Scientist: The binder covers a surface of the Sucrase/ferredoxin-like target where lysines and arginines surround a patch of alanines and phenylalanines.

The target is MRQFCTDHAIACGEPLTGTAALAERHLFVRWPKGQWRRPRFESVGLSEELRSQMKAASGNGRYVGLVDGEHLELLSFPDASSIVPRDQEHAAALIEQWRDGTGLDGTPLRRTVLCCTDAKTDACCARYGFPVFKALAAAAPDFGIDVLQCTHIGGCHFAPSVIVMPDRQRYGRLTPANVPEFLATLARKELYLPSYKGNPALDEIEQSAEAAVRHWAQGRVDLAEIKVAQVTMHSDVKATVEVELNAERLIVRADRQSFPVYGNCRDMDAEPKDKLRWVATIA

The starting 63-residue minibinder is MTLEEFALKVLKDDEELVDEFLEFMKTHYPDFDEEIDDEYEGFALIIEFLVYKDYPGDYSDFF

Colleague: Its third helix makes most of the contacts, covering target A119, A123 and F130 among others, with help from nearby loops. Every structure here, like every gain, loss or tie, is computed rather than measured.

Scientist: With that as the parent sequence, is the E41R variant a stronger binder?

Colleague: No, it is predicted to be equivalent, so the parent stays. On helix 3, a salt bridge to target K120 becomes a close pairing of positive charges. Packing against K120 persists, which may explain the tolerance.

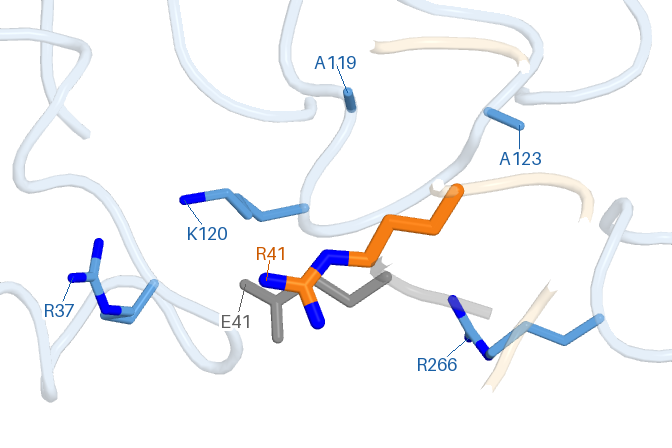
E41R near target K120 and R266, with the old side chain gray, the new one orange and target residues blue. Only one of the repeated predictions is pictured each time, with dashes for its possible hydrogen bonds; the text goes by what most predictions agree on, which may be fewer bonds.

Scientist: Could D31P, Y40K and I47E together cost the binder some grip?

Colleague: Yes, the predicted grip loosens, and they are dropped. In the parent, loop residue D31 hydrogen-bonds to target Q35 and R37, Y40 lies against R2 and R266, and I47 against F4, A126 and R127. The variant cannot be placed reliably. Charging those two packing residues may hurt, but no substitution is isolated.

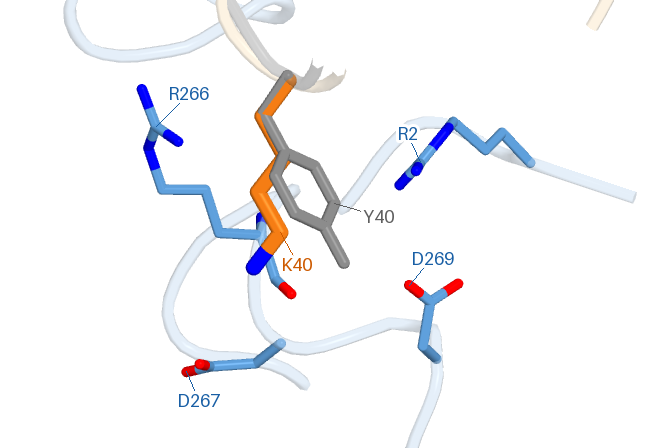
Y40K, laid onto the parent's pose, near target R2, R266 and D269.

Scientist: Is the Y52D variant going to bind worse?

Colleague: No, about equally in the predictions, and it isn't kept. Either side chain only grazes target F130 and K134, suggesting this helix position is peripheral.

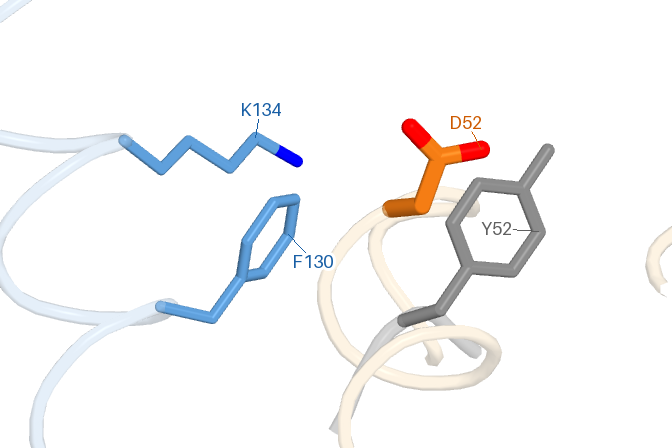
Y52D beside target F130 and K134.

Scientist: Does Y40E make a stronger binder?

Colleague: No, a comparable one by computation, so Y40 stays. Glutamate gives up the hydrogen bond to target D269 but forms a salt bridge with R2 and still rests on R266, plausibly an even trade.

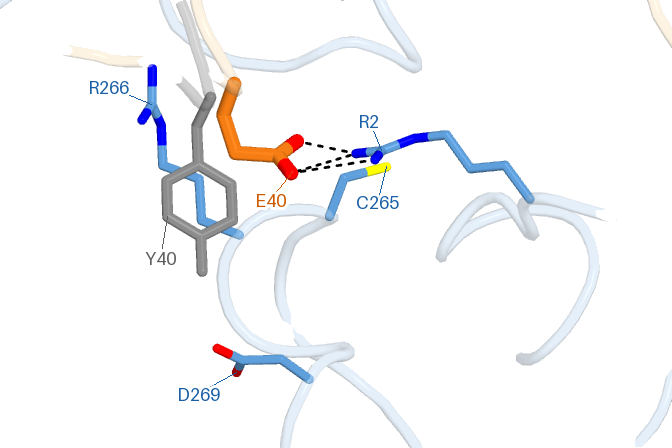
Y40E among target R2, R266 and D269.

Scientist: Could Y40W with F63A weaken the hold?

Colleague: No, the modelled hold tightens, and this becomes the parent sequence. The larger ring keeps tyrosine's contacts and adds packing against target C265 and D269. Meanwhile, shortening the binder's last residue sacrifices packing on target M1, R2 and F4. Neither substitution can take sole credit.

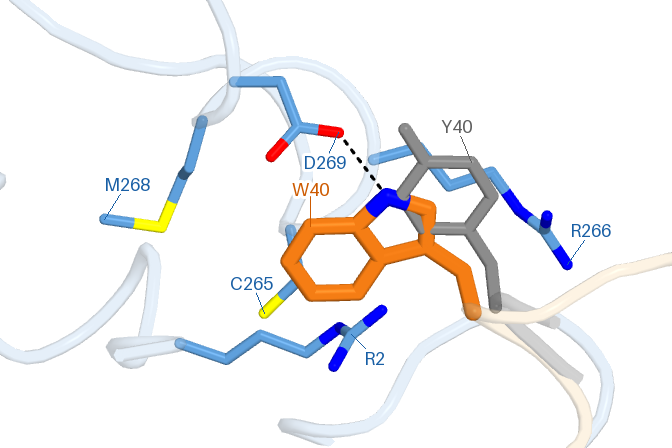
Y40W with target R2, C265, R266 and D269.

Scientist: Will a variant with D31H, A44G and S60D bind worse?

Colleague: No, it is expected to bind better, and all three carry forward. H31 retains the backbone hydrogen bond to target R37 and contact with V44, while adding packing against Q35. G44 largely withdraws from target A119 and A123, and loop residue 60 brushes F4 instead of M1. Their contributions can't be separated.

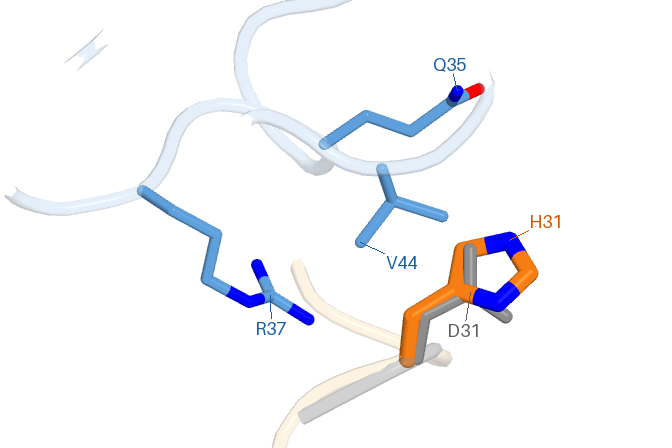
D31H near target Q35, R37 and V44.

Scientist: Is the variant combining W40L, E41D and F43S stronger than that parent?

Colleague: No, it is predicted to be far weaker and is discarded. There is no dependable pose to read. Removing two aromatic rings from helix 3 probably strips packing around target R2, F4 and R266, while the shorter acid may reach K120 less easily.

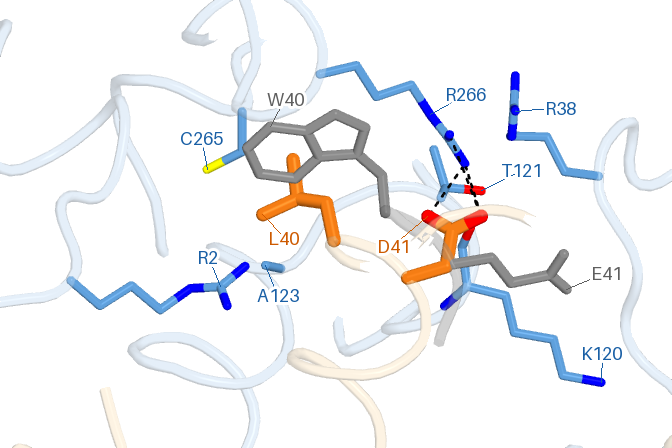
W40L and E41D near target R2, K120 and R266.

Scientist: Might E41W cost some grip?

Colleague: Yes, the computed grip slackens, so E41 remains. Tryptophan also lies against target K120, but binder Y29 and F32 lose their contacts with that lysine. The bulky ring may displace its neighbors.

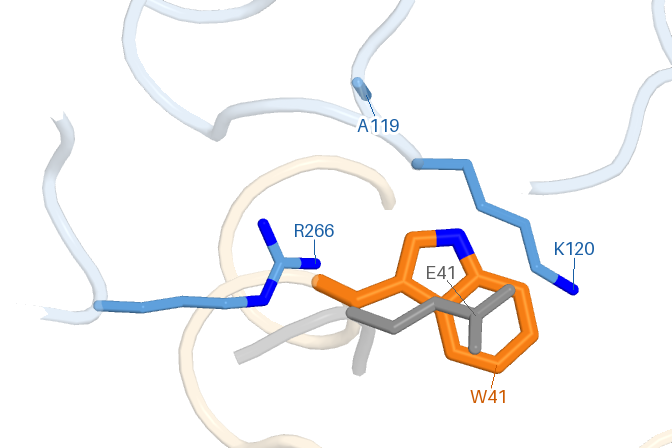
E41W beside target A119, K120 and R266.

Scientist: Is W40H going to make binding worse?

Colleague: No, predicted binding improves, and H40 joins the parent sequence. Histidine keeps the contact with target R266 and the hydrogen bond to D269, shedding tryptophan's other packing. A compact polar ring may suit these charged surroundings, though the contacts alone don't explain the gain.

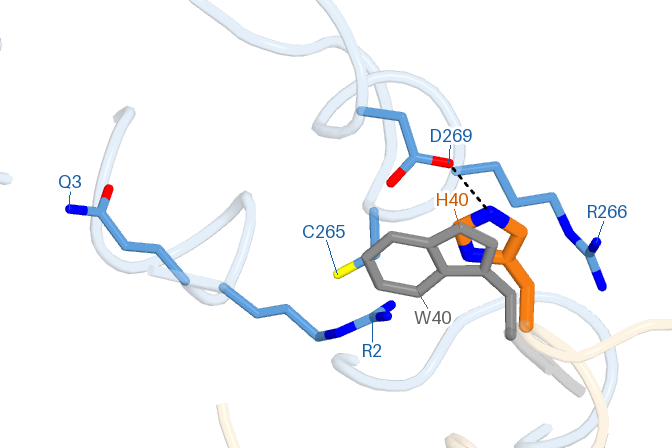
W40H among target R2, R266 and D269.

Scientist: Is the G42A variant a stronger binder?

Colleague: Yes, stronger as modelled, and it is kept. Neither residue has a lasting target contact. Alanine favors helices more than glycine does, so it may steady helix 3. Elsewhere, binder E48 gains packing on target F130, while H40 loses its hydrogen bond to D269.

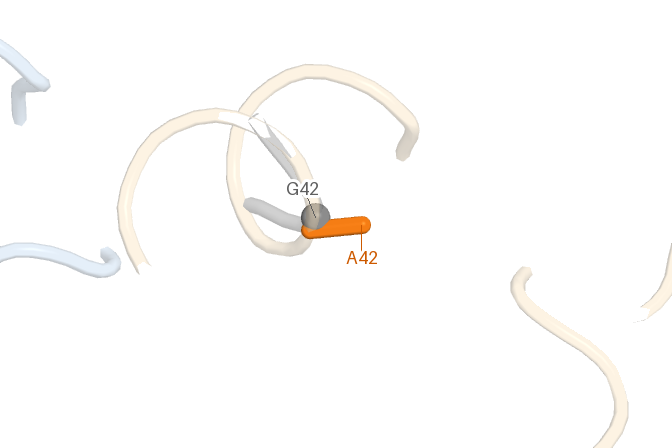
G42A, with no target residue close enough to draw.

Scientist: Could E48I loosen the binder's hold?

Colleague: Yes, the predicted hold weakens, so the parent stands. Isoleucine keeps this helix position against target A119 and F130 and adds A126, but forfeits the salt bridge to K33. Extra nonpolar contact apparently doesn't compensate.

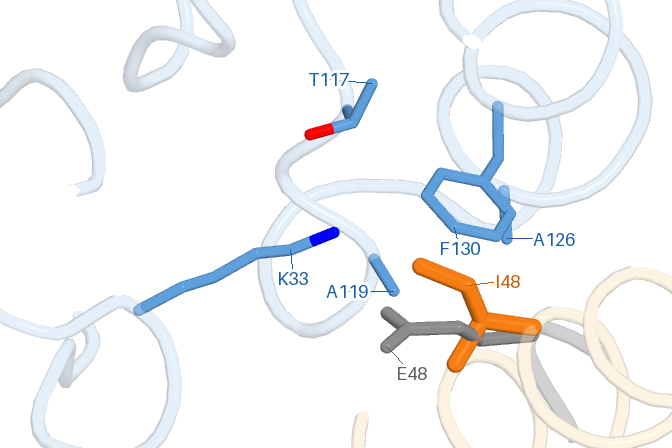
E48I near target K33, A119, A126 and F130.

Scientist: And is E48D going to bind worse?

Colleague: Yes, worse by computation, and it too is dropped. Aspartate touches target A119 and A126 but loses both F130 and the K33 salt bridge. It has glutamate's charge and one less carbon, so reach seems to matter too.

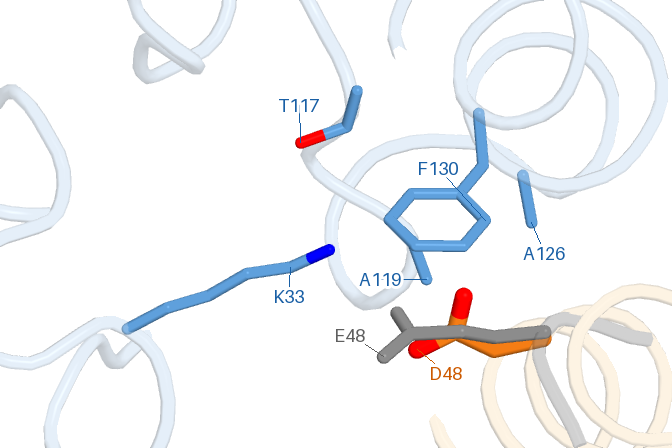
E48D near target K33, A119, A126 and F130.

Scientist: Does Y59I give a stronger binder than the parent sequence?

Colleague: Yes, predicted binding strengthens, and I59 is adopted. Tyrosine in this loop lies against target F4 and R127, whereas isoleucine only skims R127. However, binder D60 gains a salt bridge to R127 and escapes the like charge of target D7, while A63 settles against F4. The benefit may come from rearranging the tail.

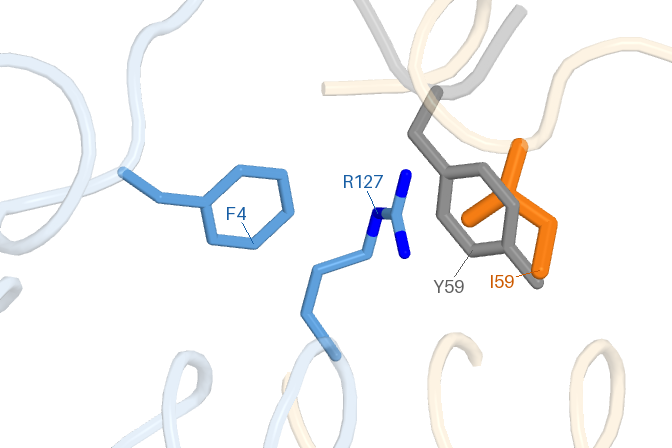
Y59I beside target F4 and R127.

Scientist: Could L45S cost the binder some of its grip?

Colleague: Yes, the modelled grip loosens, and L45 stays. Leucine reaches from helix 3 to pack against target K120, which serine hardly touches, and binder F32 loses that lysine too. The hydrocarbon stem of K120 probably benefits from nonpolar cover.

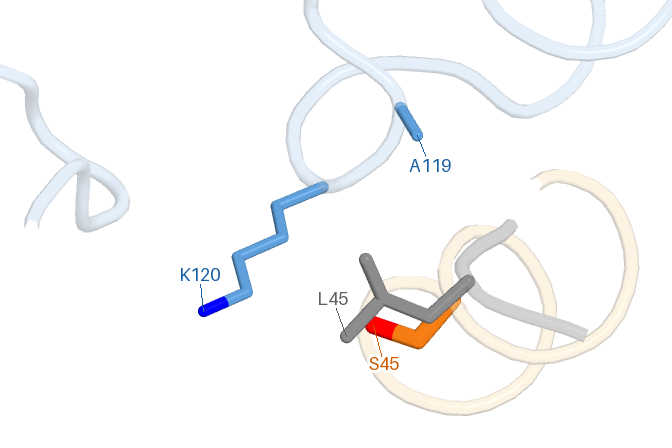
L45S beside target A119 and K120.

Scientist: Will D38F with L45F bind the target worse?

Colleague: Yes, far worse in the predictions, so neither is kept. Loop residue 38 loses its salt bridges to target R38 and R266 and finds no lasting replacement. F45 still meets K120, but binder Y29 and F32 no longer do. Lost charge pairing and crowding could both contribute.

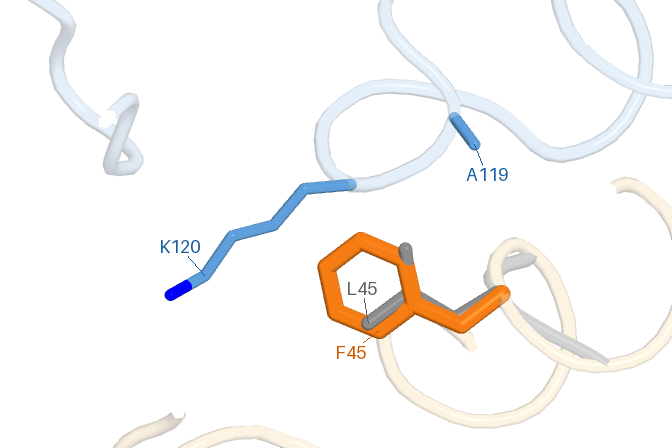
L45F beside target A119 and K120.

Scientist: Which design comes out best overall?

Colleague: The one carrying D31H, Y40H, G42A, A44G, Y59I, S60D and F63A. It is predicted to bind far better than the start, with a confidently modelled interface.

Its sequence is MTLEEFALKVLKDDEELVDEFLEFMKTHYPHFDEEIDDEHEAFGLIIEFLVYKDYPGDIDDFA

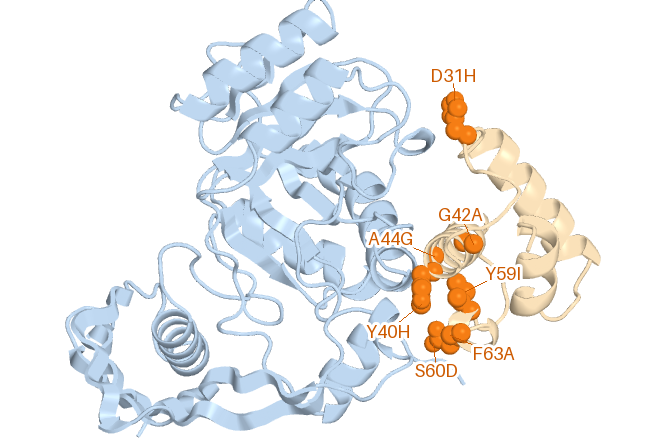
The final complex, with the target pale blue, the binder pale orange and side chains that differ from the start as orange spheres.

Scientist: So what does this target want from a binder?

Colleague: The predictions favor a helix with nonpolar contacts flanked by acids. Binder F43, I47 and V51 cover target F4, A123, A126 and F130, though none is varied alone. Leucine at 45 joins Y29 and F32 around target K120. Position 48 does best with glutamate, long enough to reach target K33, while binder D38 pairs with R38 and R266, D54 with K134, and D60 with R127.

They also favor histidine at 40, alanine at 42 and isoleucine at 59, so more direct contact isn't always better. They disfavor tryptophan at 41, serine at 45, and shortening or neutralizing E48. Combinations that remove the acid at 38 or put polar residues at 43 or 47 also fare poorly, though the blame there can't be assigned to one position.